# Designing a minibinder against a prepilin-type protein

The target was a prepilin-type N-terminal cleavage/methylation domain-containing protein from Allochromatium.

Target sequence: MRRTTFDQGRRRDQRGFSLNEALISLTVLTSGLLTLAQFQGDLHENRRQTKAQTTAINLVLDKVEELRDLAAGGETLQDGEDIAAERPGDSTRFARSWTIRPGAQSGVDEVRVVARWEGAGGELRTTGLRTLIAP

Starting binder: DDKKEKKKIKKLIIKLMKLRFKQYKKIFKELLEMAKEFKKQKKLVKKYENEEDEFEFENQEEFKKQYKKLIKLFLINFFLFLVVVIILFKLLFA

In silico complex, binder last:
Amino acid sequence: MRRTTFDQGRRRDQRGFSLNEALISLTVLTSGLLTLAQFQGDLHENRRQTKAQTTAINLVLDKVEELRDLAAGGETLQDGEDIAAERPGDSTRFARSWTIRPGAQSGVDEVRVVARWEGAGGELRTTGLRTLIAP
Amino acid sequence: DDKKEKKKIKKLIIKLMKLRFKQYKKIFKELLEMAKEFKKQKKLVKKYENEEDEFEFENQEEFKKQYKKLIKLFLINFFLFLVVVIILFKLLFA
């Protein structure tokens, strides 16, 4: 008995957009938006920390110039530390410290200035500069 | 009934596509702002490079690495989204 009647296929499928296909499409599009929201959150935080590093670099350079001015005025440089904040409110707070060591040459000091701040996960982040200062 | 629901769903899908394009534009602008910030840092470092200065950048390479990763993920996501848009366009209008 042969069974090669007809290839009947699934002709009852609507040509149109089915409800199940619509739900899958909406789910994919909606989940994509949620993924972008998470991505945007990560981007915002990375951007915030990158700006904090720029601020830290400026704070380090500001202190170095201050120490250069003091040395040019004849003052003996000394170790120190302070708390710096560029902006009030949600601004990141920076712990800035500097150390003075005698350089290889007489009358020259080796100066190291470091700024520290807290990252998003609570980790300590730093940036600094080591330079030579002469009167 | 069936036609009305189908038309409503089509409009909702188009609205979600537009919203996602809007989000991509927003993210692209933020990526450009980060590139500006890295240029600013480069200028500051270069100003002091000509002396016996030694910068101690513990985290700068990490930030650049993460930035490049974010760009890669953004491009992959956008490309995949375009593929989805093409498929949905064929389903809705073919």

All the structures and binding effects here came from computation, not from measurement.

## The long helix and its neighbors

We began with valine in place of the binder's Gln41 and tyrosine in place of its Phe55. Gln41 had hydrogen-bonded to the target's Thr54 and Thr50 backbone, while Phe55 lay against Leu61 and Leu129. The pair scored below the starting design. Tyrosine reached target Arg68, but valine lost the hydrogen bonds and a backbone link to Arg130 disappeared, losses that probably outweighed the gain.

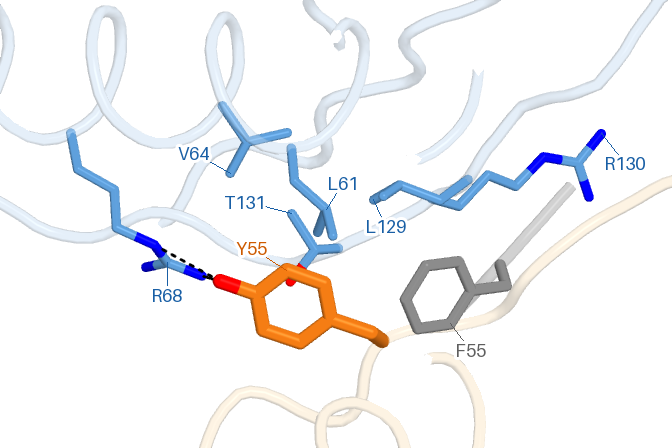
Tyrosine in place of Phe55 near target Leu61, Arg68 and Leu129, with the old binder overlaid on the new pose (old side chain gray, new orange, target residues blue). Dashes in these pictures mark polar contacts in a single prediction; the description keeps to bonds found in a majority of the models.

Next came asparagine in place of Ile27, which touched target Phe39 and Gln40, and valine in place of Leu92, which touched Phe17. Predicted binding was unchanged. Asparagine met Phe39 and Leu43, and valine still reached Phe17.

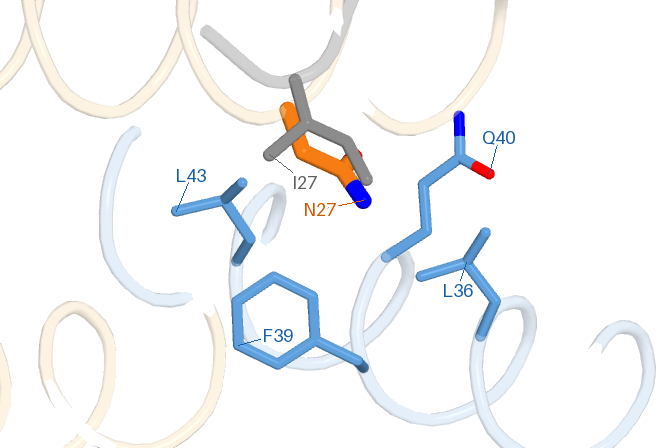
Asparagine in place of Ile27, with target Leu36, Phe39, Gln40 and Leu43.

The third step put methionine in place of Gln23, beside target Leu36, and glutamine in place of Leu73, beside Phe39. Predicted affinity held level. Both kept their partners, and methionine added Ala37, suggesting some latitude in polarity here.

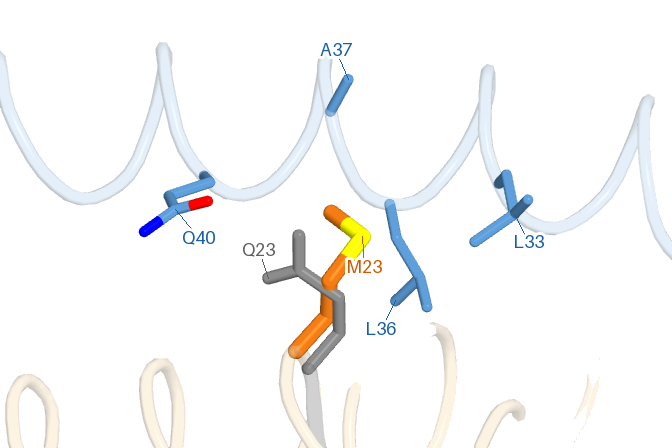
Methionine in place of Gln23, near target Leu36 and Ala37.

We then had tyrosine in place of Ile13, methionine in place of Leu44 and aspartate in place of Glu58. The originals had contacted target Phe17 and Leu26, Ile57 and Leu61, and Thr126, respectively. The combination was computed to be neutral. Tyrosine shifted to Leu29, methionine traded Leu61 for Asn58, and aspartate bonded to Thr126's backbone, apparently an even exchange.

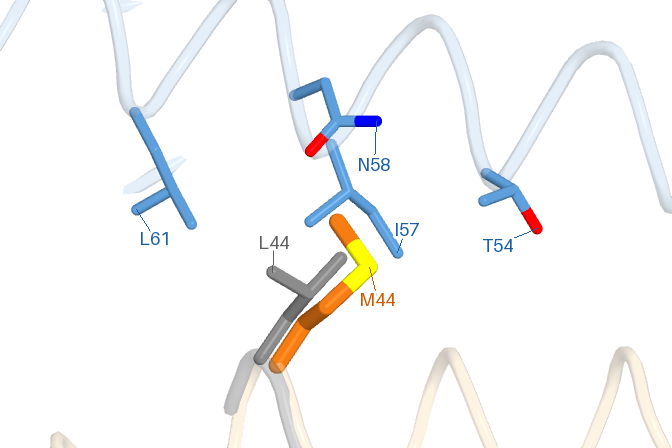
Methionine in place of Leu44, near target Ile57, Asn58 and Leu61.

## The second helix and the binder's ends

Step five brought methionine in place of Glu54, tryptophan in place of Phe63 and glutamine in place of Leu70. Glu54 had a salt bridge to target Arg130, Phe63 lay among Gln49, Thr50, Gln53 and Arg125, and Leu70 touched Phe39, Leu43 and Asn46. Predicted binding stayed about the same. Methionine lost the bridge but kept the backbone bond, while tryptophan touched Asn46 and glutamine hydrogen-bonded to it, perhaps compensating.

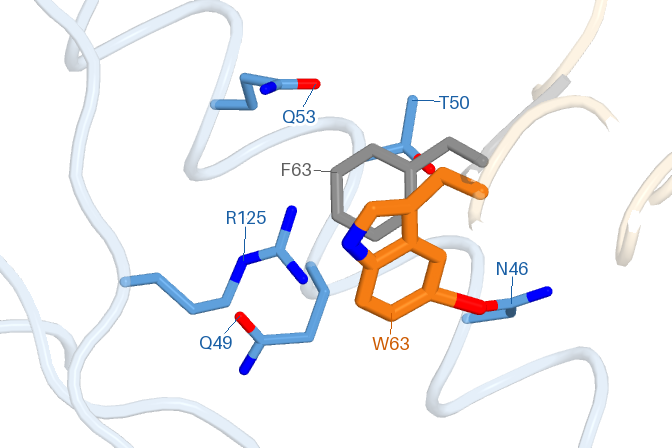
Tryptophan in place of Phe63, near target Asn46, Gln49 and Arg125.

At the ends, valine went in place of Ile9, which touched target Phe17 and Ala22, and isoleucine in place of Ala94, which grazed Arg15. No change in affinity was expected. Valine kept only Ala22 and isoleucine found no lasting partner, so the lost contacts probably mattered little.

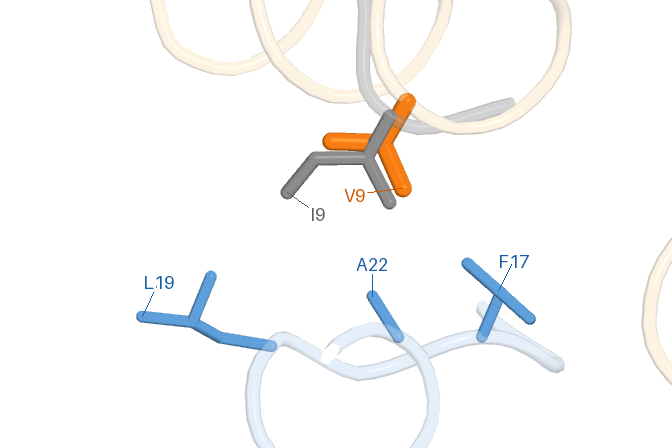
Valine in place of Ile9, near target Phe17 and Ala22.

Step seven placed aspartate in place of Phe63, near target Arg125, and phenylalanine in place of Leu70, near Phe39. It scored level with the working design, still the starting sequence. The ring added Asp42. Aspartate formed a salt bridge with Arg125, but binder Glu62 lost its own, possibly cancelling the benefit.

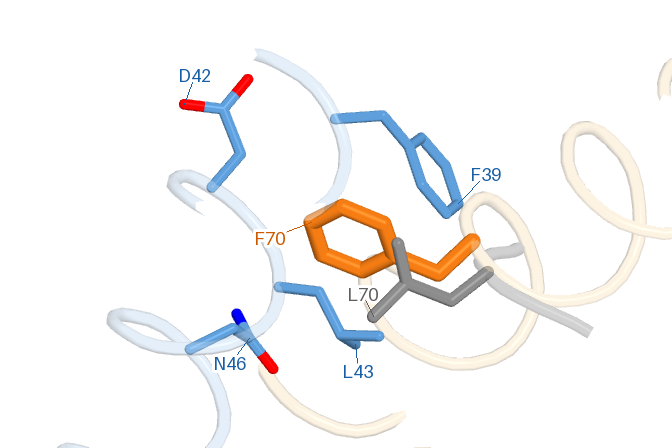
Phenylalanine in place of Leu70, with target Phe39, Asp42, Leu43 and Asn46.

At the same sites, we tried glutamate in place of Phe63, again with phenylalanine in place of Leu70. Predicted affinity was essentially unmoved. Glutamate also paired with target Arg125, so charge pairing could apparently substitute for the old aromatic contacts.

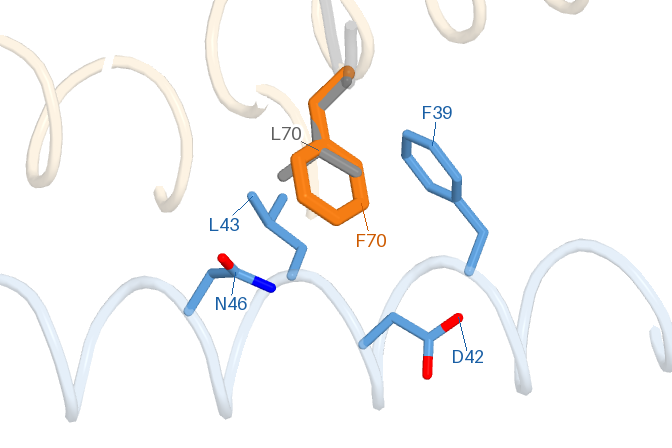
Phenylalanine in place of Leu70 in the Glu63 variant, near target Phe39 and Asp42.

## Along the target's helix

Step nine combined asparagine in place of Arg20, isoleucine in place of Met34 and tyrosine in place of Leu70. Arg20 had rested against target Gly32, Leu33 and Leu36, while the other two shared Leu43 and Asn46. Predicted binding was improved, and this became the working design. Asn20 hydrogen-bonded to Leu29's backbone, Ile34 touched Leu43 and Arg47, Tyr70 added Asp42, and binder Glu33 gained a salt bridge to Arg47. A short amide may suit that hydrophobic stretch better than charged arginine, but no replacement was isolated, and phenylalanine at 70 had reached the same partners without a net gain.

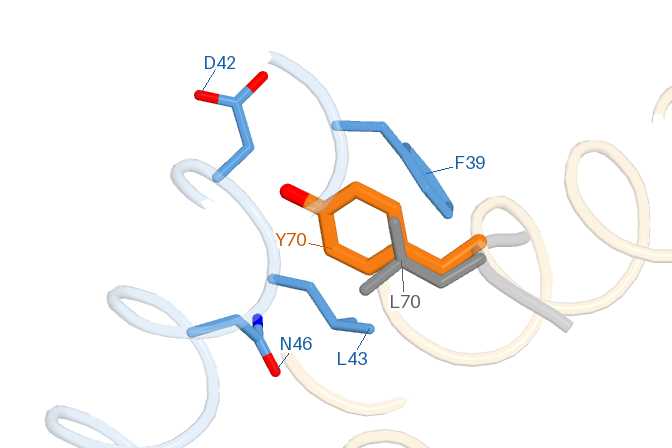
Tyrosine in place of Leu70, with target Phe39, Asp42, Leu43 and Asn46.

Then came aspartate in place of Glu37, leucine in place of Phe55 and tyrosine in place of Phe74. Glu37 had touched target Thr50 and Lys51 and hydrogen-bonded to Thr54, Phe55 spanned Leu61 and Leu129, and Phe74 met Phe39. The set was expected to reduce affinity. Tyrosine kept Phe39, but aspartate retained only Thr50 and leucine only Leu129, suggesting that these smaller side chains lacked reach.

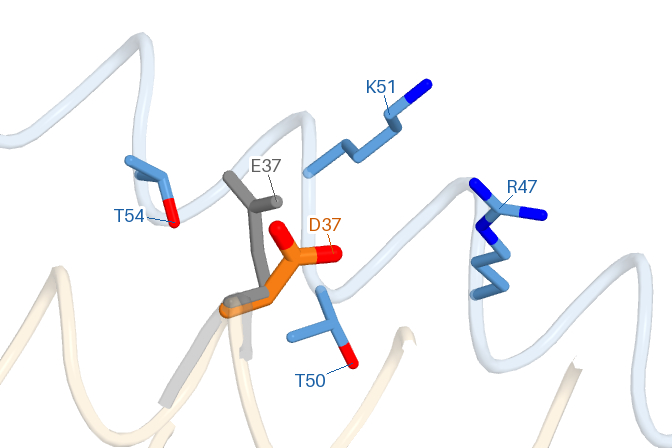
Aspartate in place of Glu37, near target Thr50, Lys51 and Thr54.

Step eleven used asparagine in place of Ile27, then against target Leu36, Phe39 and Gln40, and aspartate in place of Phe63, against Gln49, Gln53 and Arg125. Predicted affinity was higher, and both joined the working design. Asn27 hydrogen-bonded to Leu36's backbone and Asp63 paired with Arg125. Nearby, binder Asn20 gained a bond to Leu33's backbone, and Gln23 one to Gln40. Each replacement had appeared earlier in a neutral step, so the benefit may have depended on their pairing or on the replacements already adopted.

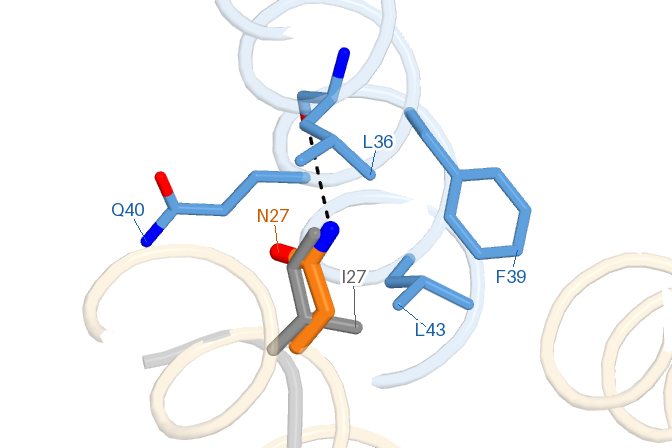
Asparagine in place of Ile27, with target Leu36, Phe39, Gln40 and Leu43.

## The strand and the flanking helices

We moved to glutamate in place of Leu19, histidine in place of Asp53 and alanine in place of Phe74. These positions had contacted target Leu33, Leu129 and Thr131, and Phe39, respectively. The result was computed to be neither favorable nor unfavorable. All those contacts survived, including the hydrogen bond to Thr131, which may explain the tolerance.

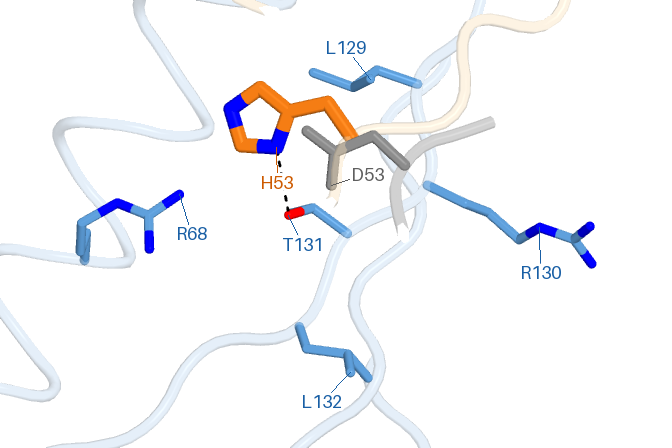
Histidine in place of Asp53, near target Leu129, Thr131 and Leu132.

Step thirteen paired asparagine in place of Gln41, which bridged target Thr50 and Thr54, with histidine in place of Glu56, which had a salt bridge to Arg112. Predicted binding was reduced. The shorter amide held only Thr54, and histidine lost Arg112 while keeping the backbone bond to Gly128. Either loss could have been responsible.

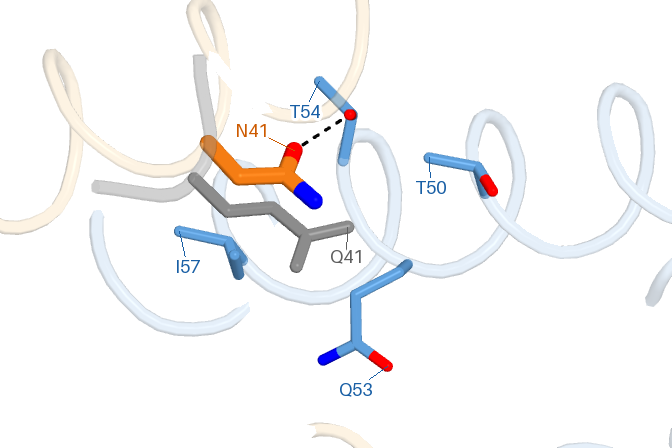
Asparagine in place of Gln41, with target Thr50, Gln53, Thr54 and Ile57.

Next were phenylalanine in place of Tyr24, beside target Leu36, and threonine in place of Glu30, which touched Leu43 and paired with Arg47. This scored about the same as the working design. The ring kept Leu36, and threonine's new hydrogen bond to Gln40 perhaps offset the lost salt bridge. Binder Asn27 also exchanged its bond to Leu36 for one to Gln40.

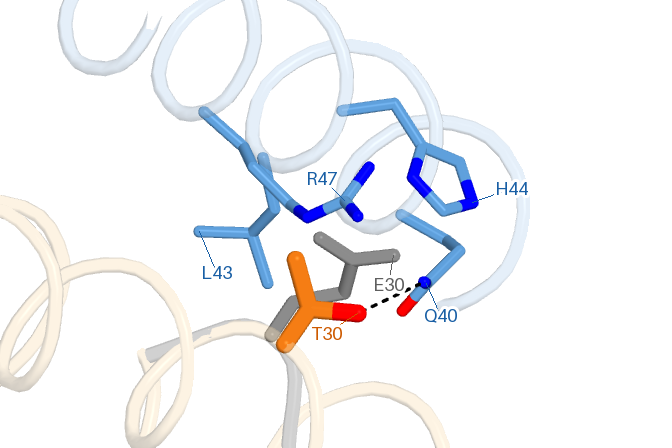
Threonine in place of Glu30, near target Gln40, Leu43 and Arg47.

Step fifteen introduced leucine in place of Gln41, aspartate in place of Glu54 and methionine in place of Phe74. Their partners had included target Thr50 and Thr54, Arg130, and Phe39, respectively. Predicted affinity was lower. Aspartate and methionine preserved their contacts, whereas leucine touched only Ile57, making its missing hydrogen bonds the likeliest cause.

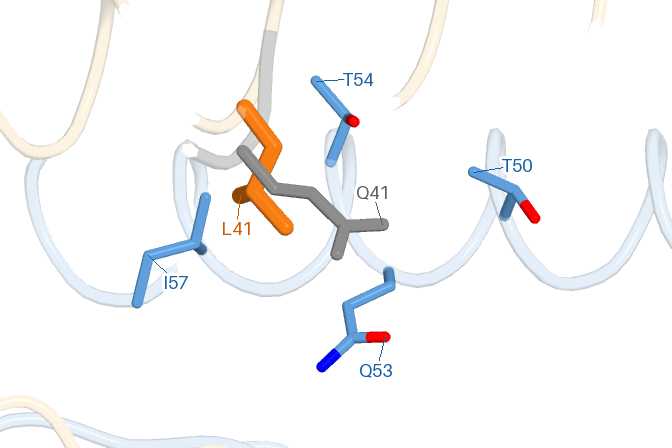
Leucine in place of Gln41, with target Thr50, Gln53, Thr54 and Ile57.

Leucine in place of Gln41 returned, alongside leucine in place of Lys26, which brushed target Gln40, and arginine in place of Leu88, which touched Leu29. The combination was computed to be unfavorable. Leu26 remained peripheral, Arg88 left Leu29, and Leu41 met only Gln53. Binder Glu37 also lost its bond to Thr54, so disruption around that threonine again seemed a plausible cause.

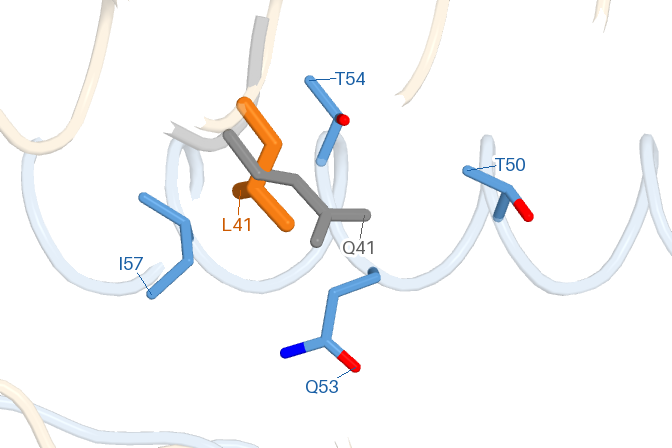
Leucine in place of Gln41 in the Leu26 and Arg88 variant, near target Gln53 and Thr54.

Another step put asparagine in place of Tyr48, glutamate in place of Asp53 and methionine in place of Asn77. Tyr48 had hydrogen-bonded to target Glu65 and Asp53 to Thr131, while Asn77 grazed Leu36. Predicted binding was unchanged. Those bonds vanished, perhaps balanced by glutamate's salt bridge to Arg68 and methionine's closer fit against Leu36.

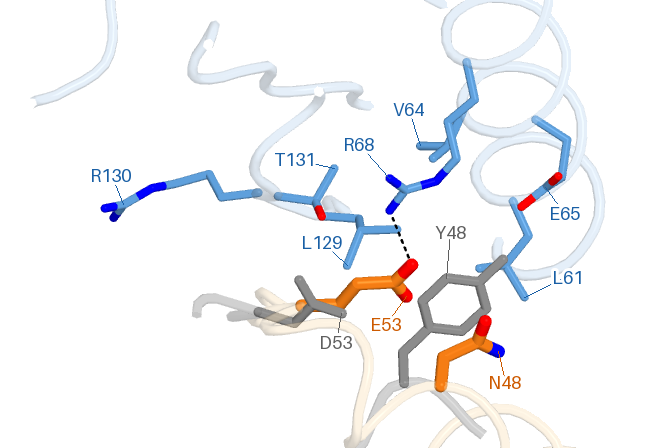
Glutamate in place of Asp53 and asparagine in place of Tyr48, near target Leu61, Glu65, Arg68 and Thr131.

Step eighteen brought asparagine in place of Asp2, which had no lasting partner, leucine in place of Phe38, against target Thr50, and isoleucine in place of Phe57, against Ile57 and Thr127. Predicted affinity stayed level. Asn2 remained unengaged, and the smaller hydrophobic residues kept Thr50 and Ile57, suggesting that rings were dispensable there.

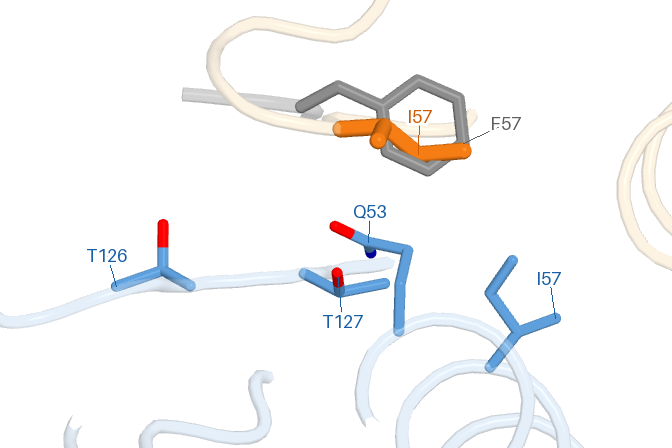
Isoleucine in place of Phe57, near target Ile57 and Thr127.

## The whole interface

The best design came from step eleven, carrying Asn20, Asn27, Ile34, Asp63 and Tyr70. It scored above the start, with a confidently predicted interface.

Final binder: DDKKEKKKIKKLIIKLMKLNFKQYKKNFKELLEIAKEFKKQKKLVKKYENEEDEFEFENQEEDKKQYKKYIKLFLINFFLFLVVVIILFKLLFA

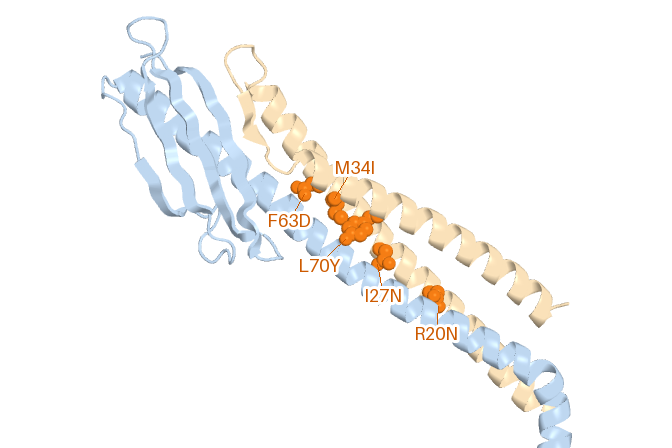
The final complex, with the target pale blue, the binder pale orange and side chains that differ from the start as orange spheres.

The predictions favored a long binder helix laying hydrophobic side chains, such as Leu16, Leu31, Ile34 and Leu44, along the target's helical surface. Among them, asparagines at 20 and 27 could bond to the target's backbone. On the second helix, Tyr70 covered target Phe39 through Asn46, and Asp63 faced Arg125. These substitutions were favored as groups, without individual proof.

The most consistent preference was for binder Gln41, long and polar enough to bond with target Thr50 and Thr54. Every step replacing it lowered predicted affinity, although always alongside other replacements. More tentatively, the predictions favored keeping Glu37 near Thr54, Phe55 across Leu61 and Leu129, and Glu56 opposite Arg112, with the binder's strand paired to the target's Gly128 and Arg130 backbone. The binder's ends and position 74 appeared more forgiving. The changes to avoid were shorter side chains at 37 and 55, loss of the acid at 56, and especially a short or hydrophobic residue at 41.